# Fitting a minibinder to MazF

How does a small helical protein grip a surface that mixes flexible positive charges, exposed backbone and scattered greasy side chains? That is the problem posed by this site on a bacterial MazF-family protein, and our binder has 65 residues to solve it. Every structure and binding effect here is computed rather than measured.

Target sequence: MYKQRDILLIPIPFTDLTSSKKRPVLVLSNDDYNSKTDDIIVVAITSNFTSKDYSVFITNSDLLEGNLKIDSCIRVDKIYTLAQNIVIKKFGEVNDDVMNRVKNKINELIK

Starting binder: NRLYRRLKGQVDNEDDAEQVLVYLTEMYGETKAEGPSKKNIKMLKELRSMIRKFKKMYREYAAAQ

Predicted starting complex, target first:
């Protein structure tokens, strides 16, 4: 069962590379929601810093579990609902400080 | 090139290679979406080369298990 703060790897198809691309995401939805539905609500993680608005920068030191080899940004404005069964694997888990910063940026986005 | 050497130094196992491939593939897609320019066409060629190298690395680590 996937939990809030998990970093997951999900598939996205790309035709020009002849194979599925994988993208990291952060689980936003709380554990109660995740346990009661077939879905999770997530935000995209990118390692390209072309947009700085509504983003939270993370490095390896921000993870409670796993290793982040590439400094990344959590794109708080790229919110998705996904079926749990498409998840390839859990990659790690962010710490509470990151999650609080994400929550603050969501409040900025929707206030 | 400098990017390749830096990324290669980050890879110690299969999962590291996968992270690098995700990063390079994302950069490739974003560069392609910006449209054709002399700079972007050159960058796409370099990214394809690096992706091939890290795919080989990924397979080698996977086979070593």
């Amino acid at each position: 069962m996937y939990k809030q703060r998990d970093i997951l790897l999900i598939p996205i198809p790309f035709t020009d590379l002849t194979s599925s691309k994988k993208r990291p995401v952060l689980v936003l939805s709380n554990d109660d929601y995740n346990s009661k539905t077939d879905d999770i609500i997530v935000v995209a993680i990118t390692s390209n810093f072309t947009s700085k608005d509504y983003s939270v920068f993370i490095t390896n030191s921000d993870l409670l579990e796993g290793n982040l080899k590439i400094d990344s940004c959590i794109r708080v404005d790229k919110i998705y609902t996904l079926a749990q069964n498409i998840v390839i694997k859990k990659f790690g888990e962010v710490n509470d400080d990151v999650m609080n910063r994400v929550k603050n940026k969501i409040n900025e986005l929707i206030k | 090139n400098r990017l390749y050497r830096r990324l290669k130094g980050q890879v110690d196992n299969e999962d590291d290679a996968e992270q690098v491939l995700v990063y390079l593939t994302e950069m490739y897609g974003e560069t392609k979406a910006e449209g054709p320019s002399k700079k972007n066409i050159k960058m796409l060629k370099e990214l394809r080369s690096m992706i091939r190298k890290f795919k080989k690395m990924y397979r080698e680590y996977a086979a070593a298990q």

The binder's second helix lies across target strands bearing Lys22, Arg23, Lys89 and Phe91, and loops bearing Ser47 and Lys69. Each round makes substitutions in the binder, starting from the best design so far.

## Round 1: Asp15→Trp and Gln19→Trp

Problem: Are these two helix 2 substitutions likely to strengthen binding?

Solution: No, they probably weaken it, and both are dropped. Asp15 forms a salt bridge with target Lys89, while Gln19 hydrogen-bonds to the backbone of target Asn67 and Lys69. With two bulky rings in their place, the binder cannot be reliably positioned. Either change could be responsible.

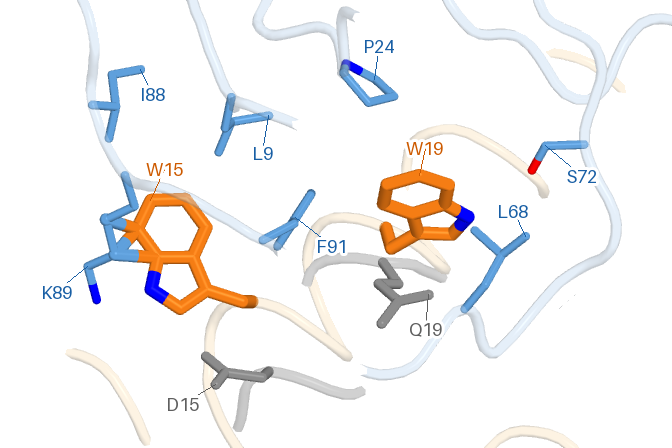
Asp15→Trp and Gln19→Trp near target Leu68, Lys89 and Phe91, with old side chains gray, new ones orange and target residues blue. Dashes in these pictures mark polar contacts in a single prediction; a bond that most other predictions lack is treated as absent in the text.

## Round 2: Asp16→Phe

Problem: Would you expect Asp16→Phe, in helix 2, to destabilise the complex?

Solution: Yes, the complex is likely destabilised, so the aspartate stays. It rests against target Lys69 and pairs with its charge. Phenylalanine cannot form that salt bridge, which may be why no dependable binding arrangement emerges.

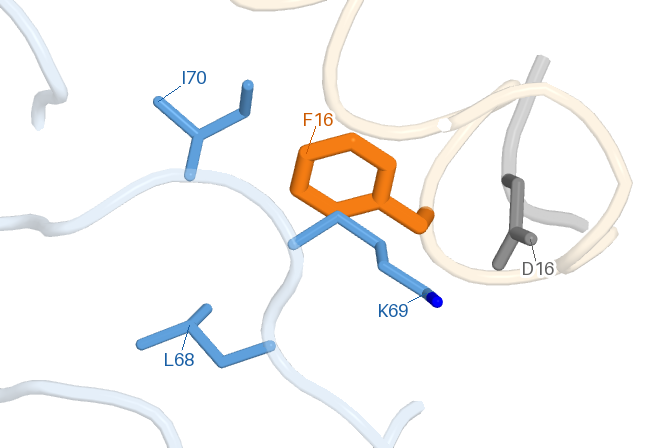
Asp16→Phe, overlaid on the earlier pose, beside target Leu68, Lys69 and Ile70.

## Round 3: Gln10→Leu

Problem: Does Gln10→Leu, in helix 1, weaken predicted binding?

Solution: No, it is predicted to strengthen it, and is kept. Glutamine only grazes target Lys69, whereas Leu10 makes a backbone hydrogen bond with it. Leucine's side chain cannot hydrogen-bond, so it presumably helps by settling the main chain. Binder Thr25 loses contact with target Lys21.

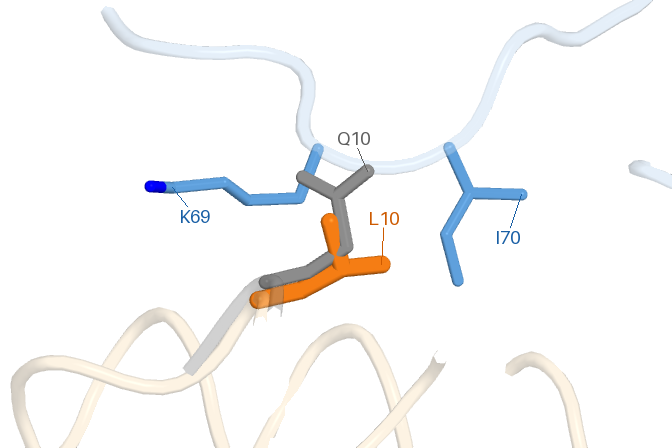
Gln10→Leu beside target Lys69 and Ile70.

## Round 4: Tyr23→Gln

Problem: Is predicted binding lower or higher after Tyr23→Gln in helix 2?

Solution: Lower, so tyrosine stays. Its ring lies against target Ser47 and Ile70. Glutamine still touches Ile70 and adds hydrogen bonds to target Lys69, Ile70 and Ser72, but binder Asp12 and Gln19 lose their polar links to Lys69. The new bonds apparently fail to repay that rearrangement.

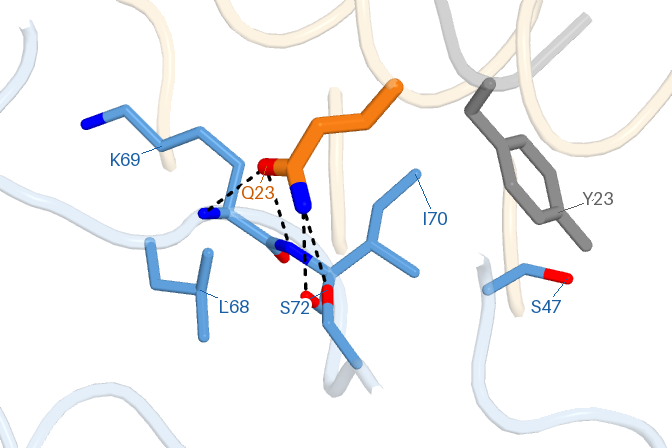
Tyr23→Gln among target Ser47, Lys69, Ile70 and Ser72.

## Round 5: Glu18→Thr and Val22→Phe

Problem: Is this helix 2 pair likely to strengthen binding?

Solution: Yes, likely, and both carry forward. Thr18 gives up glutamate's salt bridges to target Lys22 and Lys89, and simply leans on Lys22. Where Val22 touches that same lysine, Phe22 reaches target Ile12, Arg23 and Pro24. Binder Glu14 also picks up a salt bridge to Lys22. The ring's broader coverage plausibly helps, though neither substitution is tested alone.

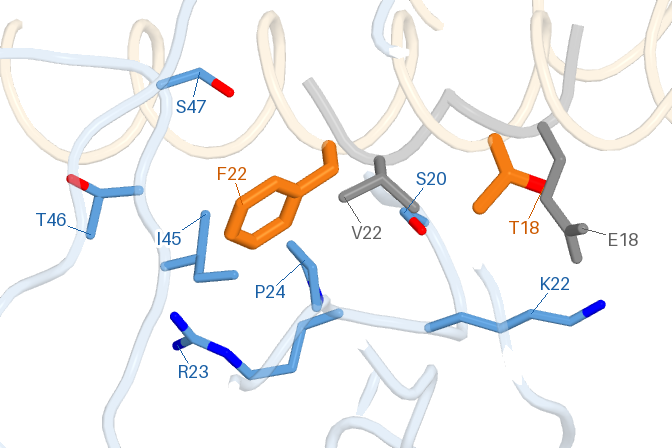
Glu18→Thr and Val22→Phe near target Lys22, Arg23 and Pro24.

## Round 6: Asp15→Gly and Lys55→Ile

Problem: Would you expect these substitutions, in helices 2 and 3, to destabilise the complex?

Solution: Yes, probably severely, and neither is kept. Asp15 pairs with target Lys89, and Lys55 hydrogen-bonds to the backbone of target Leu17. The variant lacks both charged groups and has no trustworthy placement. Glycine may also loosen the helix, but the effects cannot be separated.

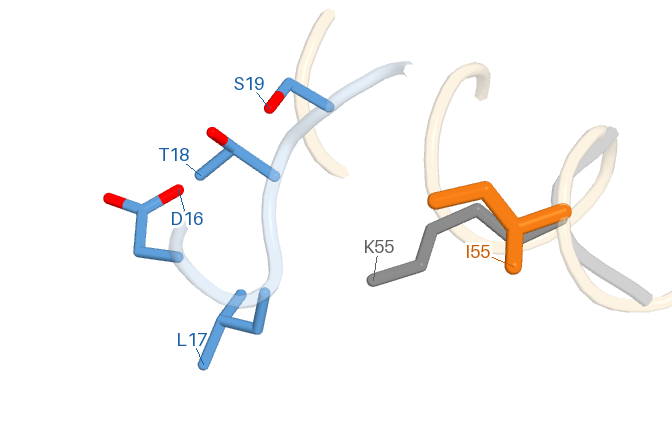
Lys55→Ile, overlaid on the earlier pose, near target Leu17, Thr18 and Ser19.

## Round 7: Leu21→Phe

Problem: Does Leu21→Phe, in helix 2, weaken modelled binding?

Solution: Yes, it does, and it is set aside. Leucine sits against target Ser20, while phenylalanine meets target Lys21 instead. The rigid ring may suit this loop edge less well.

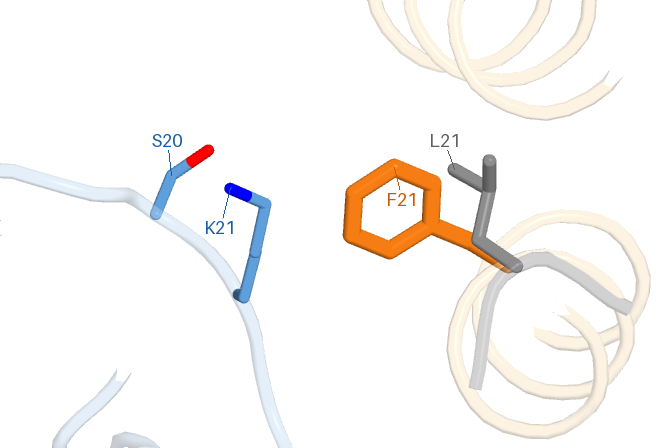
Leu21→Phe beside target Ser20 and Lys21.

## Round 8: Glu26→Leu

Problem: Is computed binding lower or higher after Glu26→Leu in helix 2?

Solution: Much lower, so glutamate remains. It touches target Thr46 and hydrogen-bonds to the target's Ser47 backbone and Asn48. Leucine's side chain cannot make those bonds, a likely reason the binder finds no convincing position.

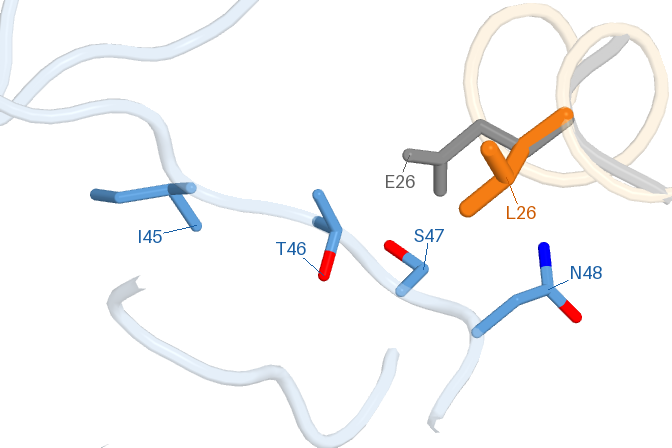
Glu26→Leu, overlaid on the earlier pose, beside target Thr46, Ser47 and Asn48.

## Round 9: Leu21→Met

Problem: Is Leu21→Met likely to strengthen binding?

Solution: Yes, likely, and it joins the best design so far. The contacts do not explain why: methionine touches target Ser20 more lightly than leucine does, and binder Glu14 loses its salt bridge to target Lys22.

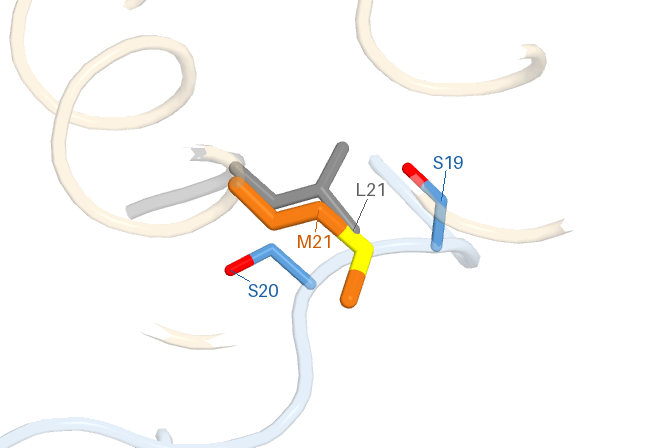
Leu21→Met beside target Ser19 and Ser20.

## Round 10: Phe22→Leu and Lys32→Gln

Problem: Would you expect this helix 2 pair to destabilise the complex?

Solution: Yes, a large loss of stability is predicted, and both are dropped. Leu22 touches target Ser20 and Arg23 but loses the ring's hold on target Ile12 and Pro24. Binder Thr18 and Tyr23 also lose contacts. Neither residue at binder position 32 steadily engages the target, making the missing ring the likelier, though unproven, cause.

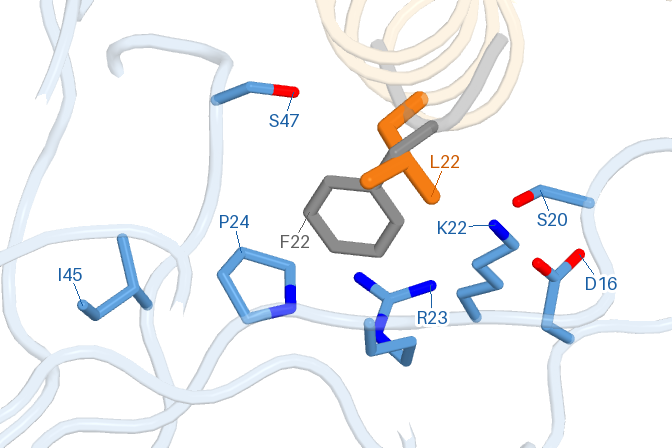
Phe22→Leu near target Ser20, Arg23 and Pro24.

## Round 11: Glu26→Leu and Lys55→Asn

Problem: Does this combination weaken predicted binding?

Solution: Yes, sharply, and it is discarded. Glu26's hydrogen bond to the target's Ser47 backbone is again unavailable, and the binder's placement becomes uncertain. Lys55 has no lasting target contact to lose here, and round 8 suggests that Glu26→Leu is damaging enough alone.

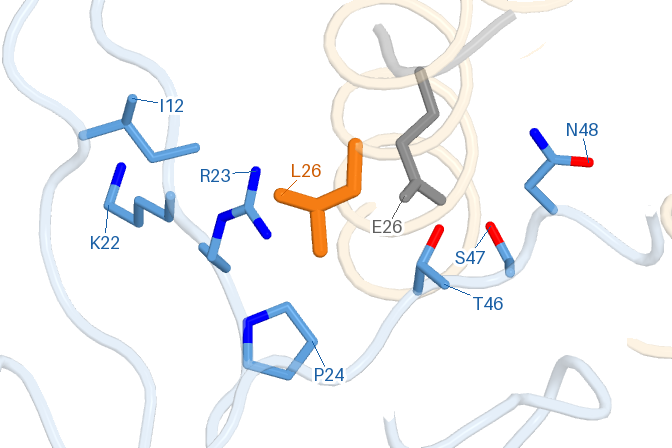
Glu26→Leu with target Arg23, Thr46, Ser47 and Asn48.

## Round 12: Val20→Phe and Met21→Arg

Problem: Is expected binding lower or higher after these helix 2 substitutions?

Solution: Far lower, so neither stays. Val20 and Met21 only brush target Ile70 and Ser20, respectively, yet the variant yields no reliable complex. Crowding by the ring, or repulsion between arginine and nearby target lysines, could be responsible.

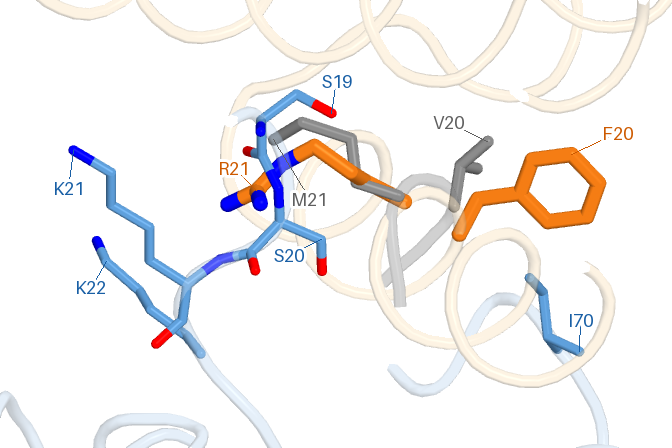
Val20→Phe and Met21→Arg, overlaid on the earlier pose, near target Ser20, Lys21, Lys22 and Ile70.

## Round 13: Lys55→Ala

Problem: Is Lys55→Ala likely to strengthen binding?

Solution: No, it is probably neutral, and the best design so far is unchanged. Lysine has no steady target partner, and alanine merely skims target Ser19. Target Asn48 trades contacts with binder Tyr23 for a hydrogen bond with binder Glu30, perhaps an even exchange.

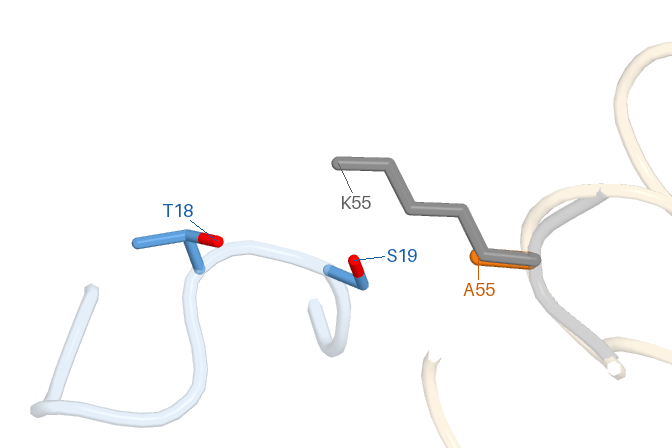
Lys55→Ala near target Thr18 and Ser19.

## Round 14: Glu26→Arg

Problem: Would you expect Glu26→Arg to destabilise the complex?

Solution: Yes, likely by a wide margin, so Glu26 stays. Glutamate fits against target Thr46 and Asn48 and bonds to the Ser47 backbone, while the arginine variant cannot be placed with confidence. Since leucine also fares badly, this loop seems to need a hydrogen-bond acceptor.

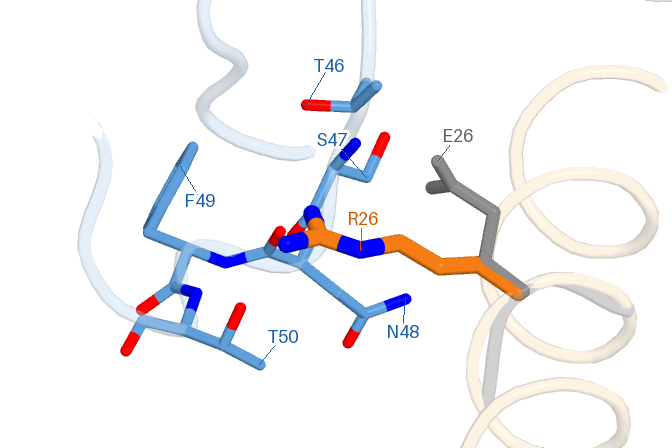
Glu26→Arg, overlaid on the earlier pose, beside target Thr46, Ser47 and Asn48.

## Round 15: Gln19→Val and Phe22→Arg

Problem: Does this pair weaken modelled binding?

Solution: Yes, greatly, and both are rejected. Valine cannot reproduce Gln19's hydrogen bonds to the target backbone at Asn67 and Lys69. Arginine puts a positive charge where Phe22 covers target Ile12, Arg23 and Pro24. Either could explain why no credible binding mode appears.

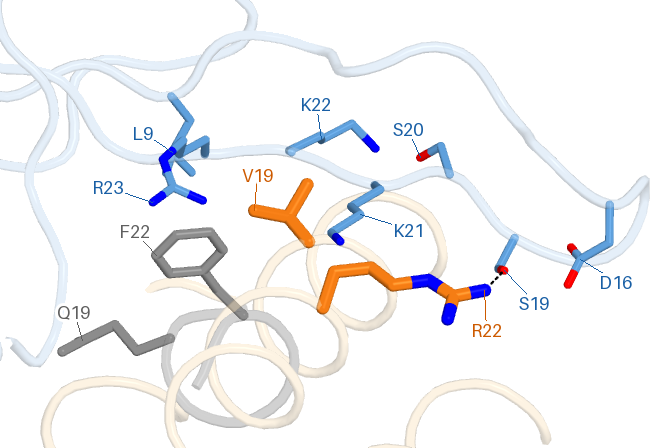
Gln19→Val and Phe22→Arg with target Leu9, Lys22 and Arg23.

## Round 16: Lys55→Ala and Tyr58→Glu

Problem: Is predicted binding lower or higher after these helix 3 substitutions?

Solution: Higher, and both are kept. Glu58 replaces tyrosine's hydrogen bond to target Lys22 with a salt bridge, and binder Glu14 regains its own bridge to that lysine. Ala55 makes no persistent target contact and looks neutral alone in round 13, so the gain probably comes from Glu58.

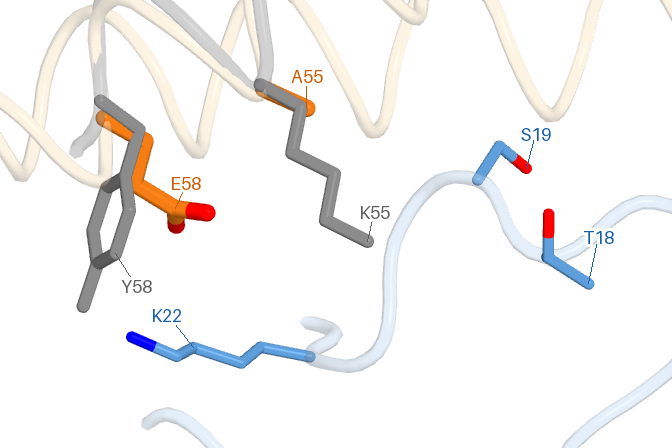
Lys55→Ala and Tyr58→Glu near target Thr18, Ser19 and Lys22.

## The resulting design

The best design overall carries Gln10→Leu, Glu18→Thr, Leu21→Met, Val22→Phe, Lys55→Ala and Tyr58→Glu. It is predicted to bind far better than the start, with a confidently modelled interface.

Final binder: NRLYRRLKGLVDNEDDATQVMFYLTEMYGETKAEGPSKKNIKMLKELRSMIRKFAKMEREYAAAQ

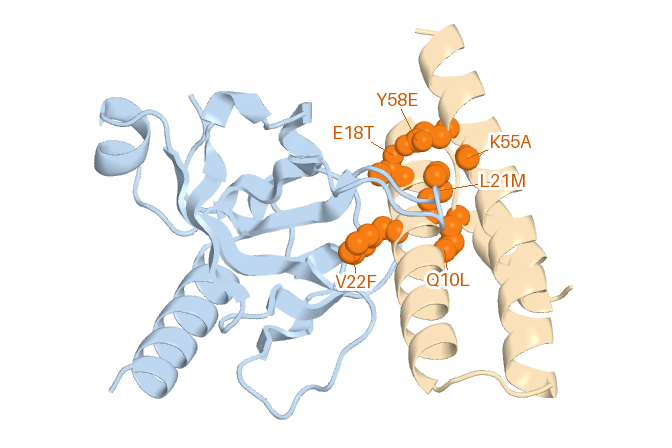
The whole final complex, with the target pale blue, the binder pale orange and side chains that differ from the start as orange spheres.

## What this target wants

The predictions favor acidic side chains facing the target's lysines: binder Asp12 and Asp16 at Lys69, Asp15 at Lys89, and Glu14 and Glu58 at Lys22. Along binder helix 2, they favor Gln19 and Glu26 for hydrogen bonds to exposed loop backbone, and aromatic rings between them, with Phe22 on target Arg23 and Pro24, and Tyr23 on target Ser47 and Ile70. At the edges, leucine is preferred at binder position 10 and methionine at 21, while 55 tolerates alanine.

The clearest thing to avoid is a greasy or positive replacement for binder Glu26. Phenylalanine at binder position 16 or 21 and glutamine at 23 are also disfavored. Replacing Asp15, Gln19 or Phe22, or enlarging Val20, looks risky too, although that evidence comes only from paired substitutions.